# A nanobody against the helical face of DsrE

The nanobody covers a mostly helical surface of the sulfur reduction protein DsrE. One helical stretch offers leucines, an arginine and glycines that leave the backbone accessible. The other presents acidic side chains alongside a lysine and a methionine.

Target sequence: MKLAVILTKPPYGDVQAAEALRHSLGAVGDEIDLTMVLVDGGVLLSRKGQSQGETGYTNLGETLKDVVDMGGEVFADKTSLKECGLDVDDLIEGVQVVNGYDISERVRDADKTMIF

Starting nanobody: EVQLVESGGGLVQPGRSLTLSCAASGFTVDDYFMGWYRQAPGKQRELVAAILRKIIYYADSVKGRFTISRDNAKNSIYLQMNSLRPEDTALYYCAAREKKSVRFYWGQGTQVTVSS

Predicted structure:
Amino acid sequence: MKLAVILTKPPYGDVQAAEALRHSLGAVGDEIDLTMVLVDGGVLLSRKGQSQGETGYTNLGETLKDVVDMGGEVFADKTSLKECGLDVDDLIEGVQVVNGYDISERVRDADKTMIF
Amino acid sequence: EVQLVESGGGLVQPGRSLTLSCAASGFTVDDYFMGWYRQAPGKQRELVAAILRKIIYYADSVKGRFTISRDNAKNSIYLQMNSLRPEDTALYYCAAREKKSVRFYWGQGTQVTVSS
């Protein structure tokens, strides 16, 4: 079974990124093939570097890296990254940069799709 | 070595509550994917609830009734089960997975029986 989780909203004060990660966590824990797609403001979830020098605060990006480490596939939209001023070197390790045609193909291949 | 010890199972009437505990040793529960799974006779084991960092997952069948929690000081996780139903009858397992490993560590399970 394949699940696509699409995140469109940035992680700042918005529950949508946490909801997307919650479903993604369930998928990787339940032997479901997970594809996360980050578009628009959602690509900001994949930005690295927020934990240096900080104390006591949990970064949703660290949970995204955990999803990748557990075998989930995470894709960031190339156009959205450019619009947010990010390039591949700014991203959490394991996040893959794709174009809209790759996104459409992967979402079409999924058995279920959730959008946040 | 890694060990997981469940407790708190038993026979309860429908509508009642029960709390399961899982004490872990050999690793820190905060660093691992931690989950509660259940298996009814003749059925596949299913993920009921999971916690990783601050992200929590619940299966649709238990959302709103079950609560997973983590106590890092006691190196334990818990499952609070409210409004229990006969279909919640199962052997409940605590499981742990290191993020970059495919290997799960399992407890021996604790039986929950919901019956009049």

All structures and binding outcomes here are computed, and none comes from an experiment. Numbering runs sequentially along each chain.

At the start, the binder's F33 in CDR1 and L52 and I55 in CDR2 gather around target L25. Binder R53 and, from CDR3, K99 face the acidic stretch, while framework Y37 and L47 lie by target G29. Each step modifies the working design, meaning the best variant so far.

## Step 1: F33Y/R53N/Y57T

Once F33Y/R53N/Y57T is made, the binder is predicted to grip the target more loosely than the starting design does. Originally, F33 rests on target L25, G29 and M70, R53 forms salt bridges with target E62 and D66, and Y57 covers target G26. Asparagine cannot supply that charge pairing, but the variant has no reliable pose and any of the replacements could contribute. The starting design stays.

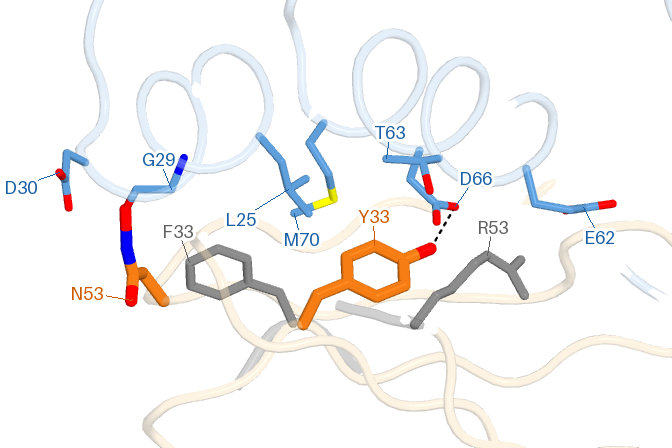
F33Y and R53N, with old side chains in gray and new ones in orange, beside target L25, G29, E62, D66 and M70 in blue. Dashes in these pictures mark polar contacts in a single prediction; the text goes by what most predictions agree on, which may be fewer bonds.

## Step 2: K54T

With K54T, the binder is expected to bind more strongly. The lysine lies against target T58, whereas threonine finds no lasting partner. Nearby, binder R53 gains packing on target T63, and the backbone of binder I56 gains a hydrogen bond to target R22. I infer that the benefit is indirect, through the seating of CDR2. K54T enters the working design.

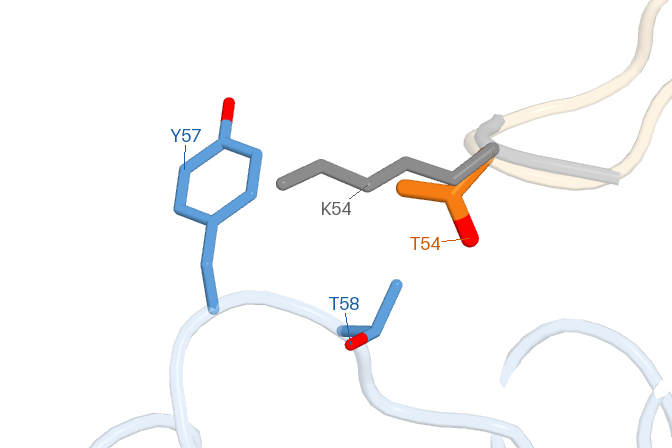
K54T beside the target's Y57 and T58.

## Step 3: F33Y/R53N/I55M

Placed in the working design, F33Y/R53N/I55M shifts predicted binding sharply for the worse. Beforehand, I55 nestles among target A18, L21, R22, L25 and T63. Methionine is more flexible, and it arrives with an extra hydroxyl at binder 33 and no charge at 53. Without a dependable pose I cannot separate these effects, and none of the replacements is kept.

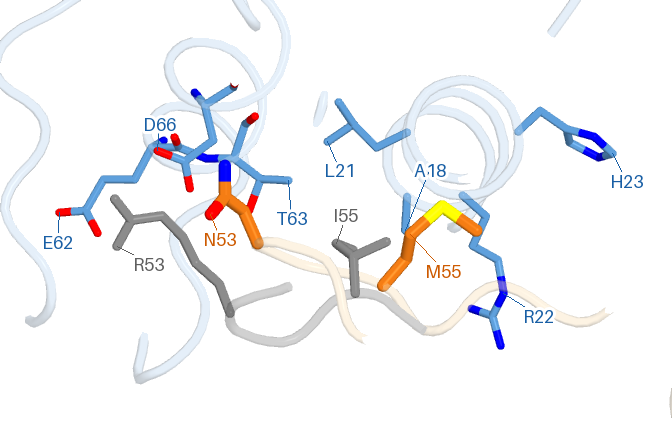
I55M and R53N, laid onto the earlier design's pose, near target A18, L21, R22, E62 and D66.

## Step 4: T54W/K99H/K100N

The modelled complex with the T54W/K99H/K100N variant holds far less tightly, and its geometry is uncertain. In the working design, which stands, T54 has no steady partner, K99 pairs with target D66, and K100 leans on target D69 near the like charge of target K65. Asparagine would remove that repulsion, but a mostly neutral histidine probably forfeits the salt bridge, and tryptophan may crowd CDR2.

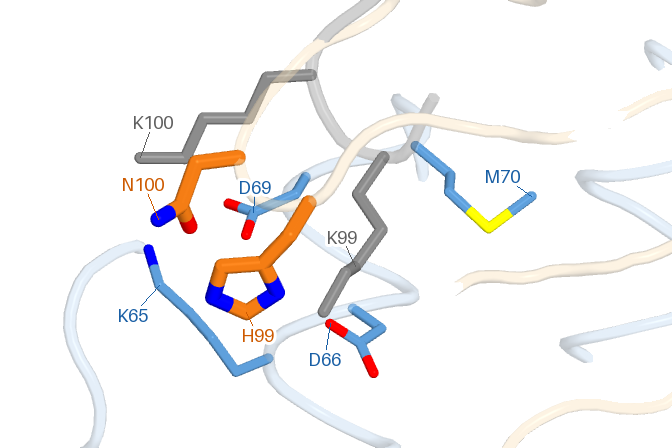
K99H and K100N with target K65, D66, D69 and M70.

## Step 5: R53Y

After R53Y, computed binding moves steeply downward. Arginine packs against target E62 and T63 while bridging the carboxylates of target E62 and D66. The tyrosine variant cannot be placed reliably, but this lone replacement pins the loss on position 53. A rigid, neutral ring seems poorly suited to that acidic patch, so R53 stays.

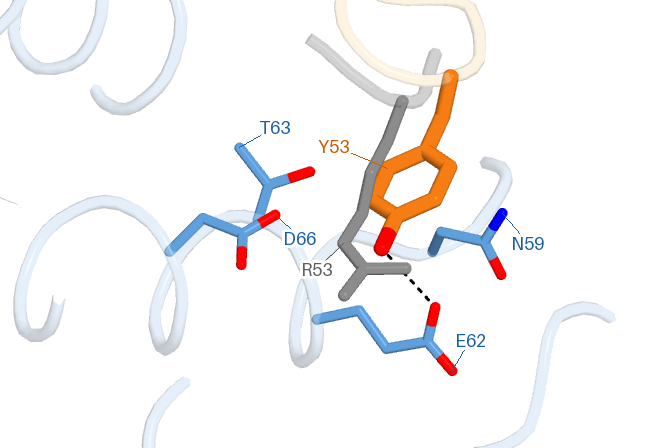
R53Y facing target N59, E62, T63 and D66.

## Step 6: I56E/Y57Q/K99Y

Once I56E/Y57Q/K99Y is made, the predicted grip is far looser. The replacements take the aromatic ring off target G26 and remove a positive partner of target D66. Binder I56 bonds to target R22 through its backbone, which glutamate could in principle also do, but there is no trustworthy pose to check. The working design is unchanged.

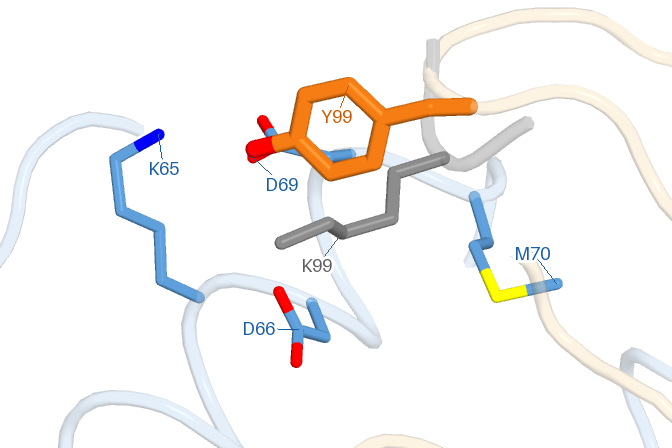
K99Y beside target K65, D66, D69 and M70.

## Step 7: Y57L

With Y57L, the binder is expected to bind less strongly. Leucine leaves target G26 for target R22 and L25. Binder K100 gains a backbone hydrogen bond with target D69 and binder F104 reaches target G29, but binder L47, R53 and I55 lose packing on target G29, T63 and L21, respectively. A flat ring probably fits better over a helical glycine than a branched side chain does. Y57 is retained.

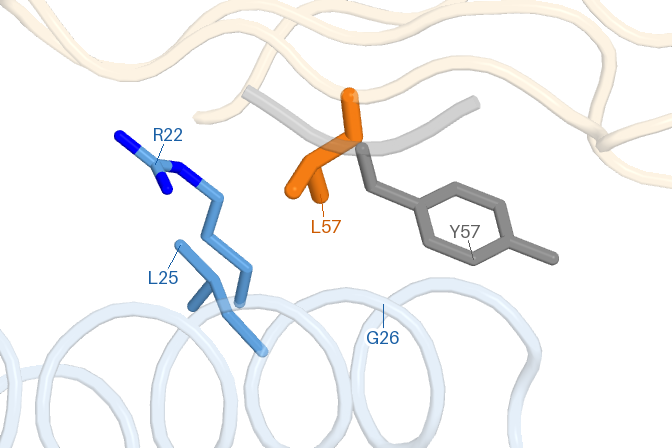
Y57L over target R22, L25 and G26.

## Step 8: D31E/T54D/V102R

Added to the working design, D31E/T54D/V102R shifts predicted binding favorably. None of the old residues touches the target consistently, and neither does E31. However, D54 hydrogen-bonds to target T58, while R102 reaches the backbone of target D69 and lies along target M70 and G71.

Binder K99 also gains packing on target M70, although binder R97 loses its bond to that residue's backbone and I55 leaves target L21. Arginine's reach is an attractive explanation, but its contribution is not isolated. All three replacements are carried forward.

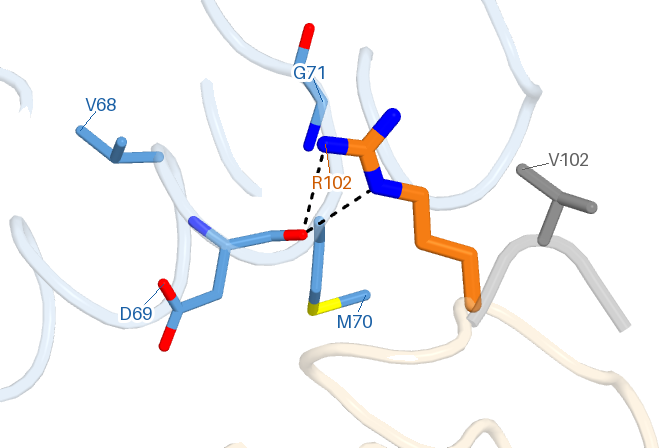
V102R alongside target V68, D69, M70 and G71.

## Step 9: R53Y/Y57T/K100Y

The complex with the R53Y/Y57T/K100Y variant is predicted to be much weaker, with no settled pose. Gone are the arginine that pairs with target E62 and D66, the ring on target L25 and G26, and the lysine against target D69. Given step 5, R53Y could suffice to explain this, so we learn little about its companions. The variant is set aside.

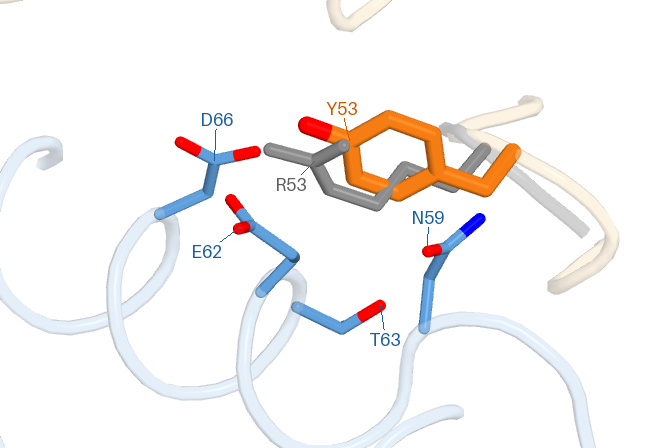
R53Y near target N59, E62, T63 and D66.

## Step 10: D54N/I55Q/Y57F

Modelled binding falls a long way after D54N/I55Q/Y57F. N54 only grazes target T58, where aspartate makes a hydrogen bond. Q55 keeps target L25 and T63 but loses R22 and L60, and F57 keeps target G26 but loses L25. The backbone hydrogen bonds from binder L47 to target D30 and binder I56 to target R22 also disappear. I suspect that a polar amide sits badly in the largely nonpolar site around binder 55, though the blame may be shared. Nothing is kept.

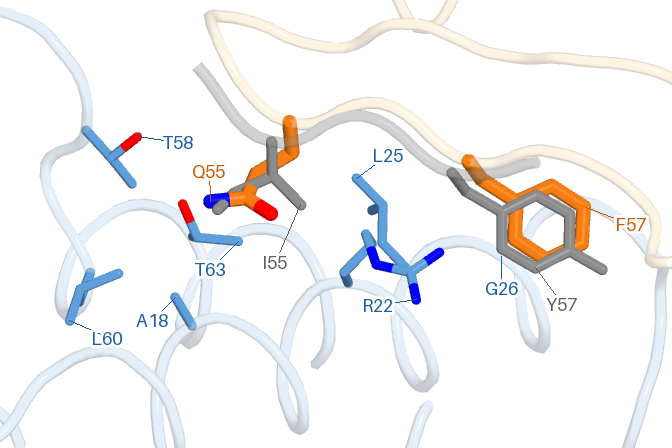
I55Q and Y57F among target R22, L25, G26, L60 and T63.

## Step 11: F33L/I55Y/R97S

Once F33L/I55Y/R97S is made, the binder is predicted to hold on far more loosely. In the working design, R97 hydrogen-bonds to the backbone of target V28, probably beyond serine's reach. Leucine offers less surface than F33 to target L25 and M70, while tyrosine adds bulk at binder 55. No convincing pose emerges to test these ideas, and the working design stands.

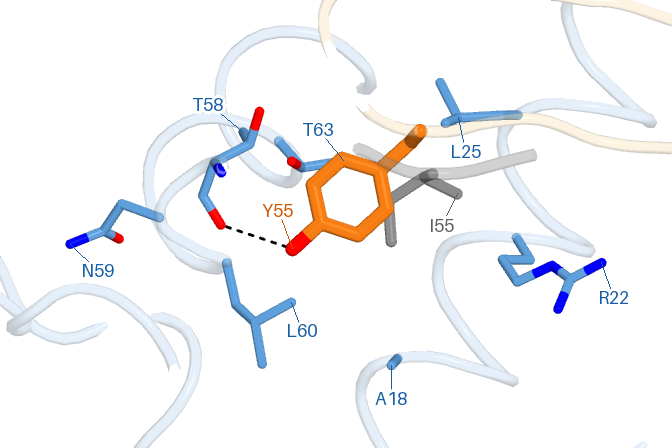
I55Y amid target A18, R22, L25, L60 and T63.

## Step 12: I55F/I56E/K100H

With I55F/I56E/K100H, the binder is expected to bind less strongly. F55 gains target L21 and T58 but gives up L60, and E56 loses the backbone bond to target R22. H100 stays on target D69 without the repulsion from target K65. Meanwhile, binder R53 loses packing on target E62 and T63, and binder Y57 leaves target L25. The larger ring may displace CDR2, though the glutamate could also contribute. The replacements are dropped.

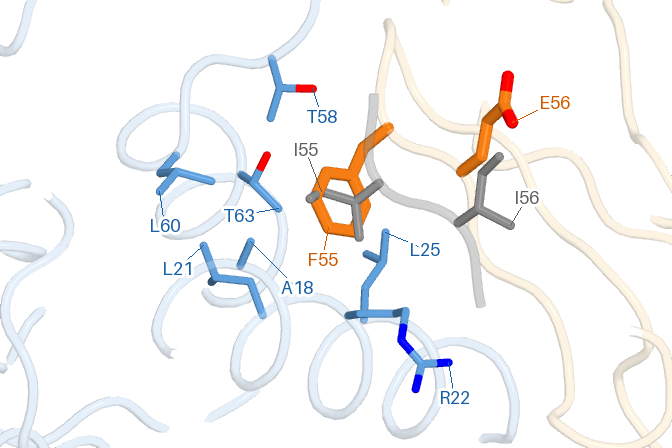
I55F and I56E near target L21, R22, L25, T58 and T63.

## Step 13: Y57R/R97K/R102G

In the working design, Y57R/R97K/R102G causes a large unfavorable shift in predicted binding. Glycine has no side chain to reproduce R102's bond to target D69, lysine may not match R97's bond to target V28, and the ring over target L25 and G26 is gone. These remain inferences because the variant's placement is unresolved. It is not adopted.

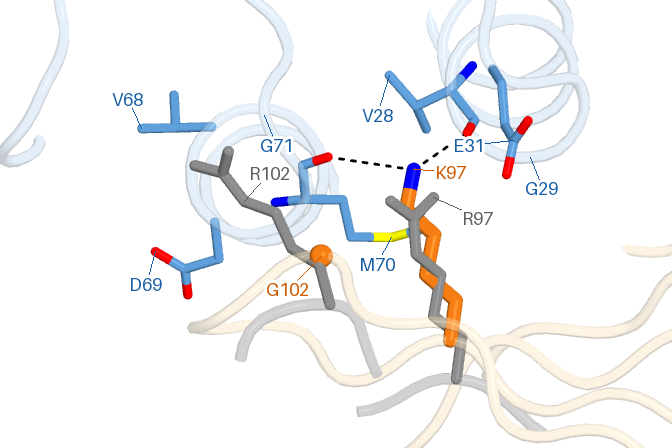
R97K and R102G with target V28, G29, D69, M70 and G71.

## Step 14: F33L/R53G/R102K

The modelled complex with the F33L/R53G/R102K variant holds less tightly. L33 keeps phenylalanine's partners, but G53 loses the salt bridges, and K102 merely brushes target M70 without bonding to target D69. Binder A50 and L52 gain packing, while binder L47 and I56 lose their backbone hydrogen bonds. A pose survives without R53, hinting that tyrosine's bulk adds to the penalty in step 5. The working design stays.

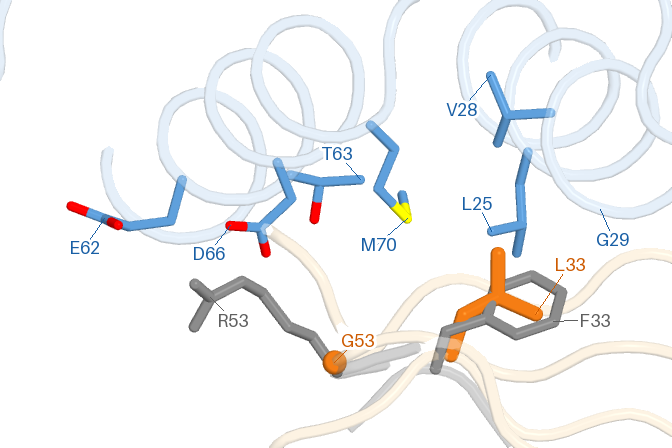
F33L and R53G opposite target L25, G29, E62, D66 and M70.

## Step 15: D54T/I55L/I56T

After D54T/I55L/I56T, computed binding moves upward. T54 gives up the hydrogen bond to target T58 and only skims target N59. L55 keeps target R22 and trades target L25, L60 and T63 for L21, while T56 preserves the backbone bond to target R22. These contacts do not explain the gain, and no single replacement can claim it. All three join the working design.

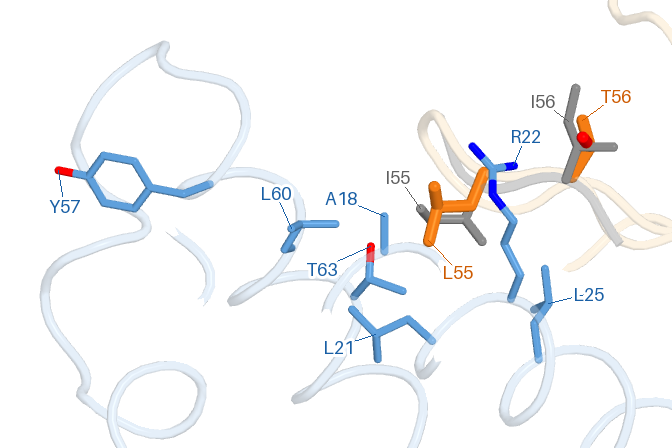
I55L and I56T beside target L21, R22, L25, L60 and T63.

## Step 16: L55Y

Once L55Y is made, the predicted grip becomes far looser. Tyrosine keeps target R22 and reaches target L60 and T63, but leaves L21. Binder R97 regains its bond to the backbone of target M70, yet binder R53 and K99 lose packing on target T63 and D66, respectively. The long, polar-tipped ring probably unsettles the neighboring contacts. L55 stays.

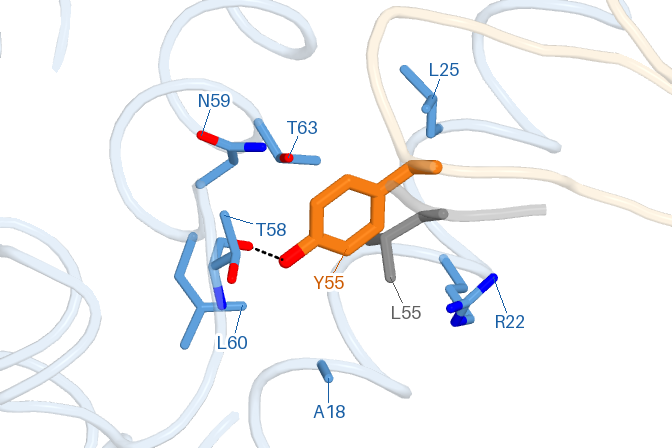
L55Y among target A18, R22, L25, L60 and T63.

## The best design and what DsrE asks of a binder

The best of the series is the step 15 design, predicted to bind far better than the start, from which it differs by D31E/K54T/I55L/I56T/V102R.

Final nanobody: EVQLVESGGGLVQPGRSLTLSCAASGFTVDEYFMGWYRQAPGKQRELVAAILRTLTYYADSVKGRFTISRDNAKNSIYLQMNSLRPEDTALYYCAAREKKSRRFYWGQGTQVTVSS

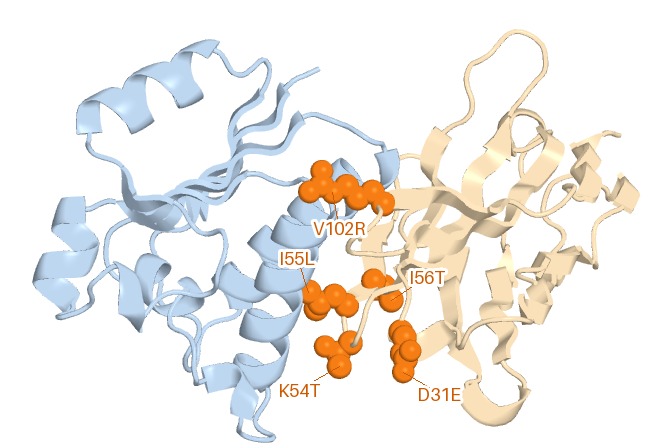
The final complex, with the target in pale blue, the binder in pale orange and the side chains that differ from the start as orange spheres.

Along the acidic stretch, the predictions favor long, positive side chains: R53 against target E62 and D66, K99 against target D66, and R102 reaching the backbone of target D69. Of these, only R53 is tested alone.

On the other helix, they favor an aliphatic residue such as leucine at binder 55 and a tyrosine at 57 over target L25 and G26. Binder F33, L47 and L52 supply further packing, while Y37 and R97 bond to target backbone and the backbone of T56 bonds to target R22. At binder 54, the favored designs carry a small threonine or aspartate.

The predictions argue against tyrosine at binder 53 or 55 and leucine at 57. Less directly, they also discourage glutamine at 55, glutamate at 56, and giving up the long basic side chains at 97, 99 and 102.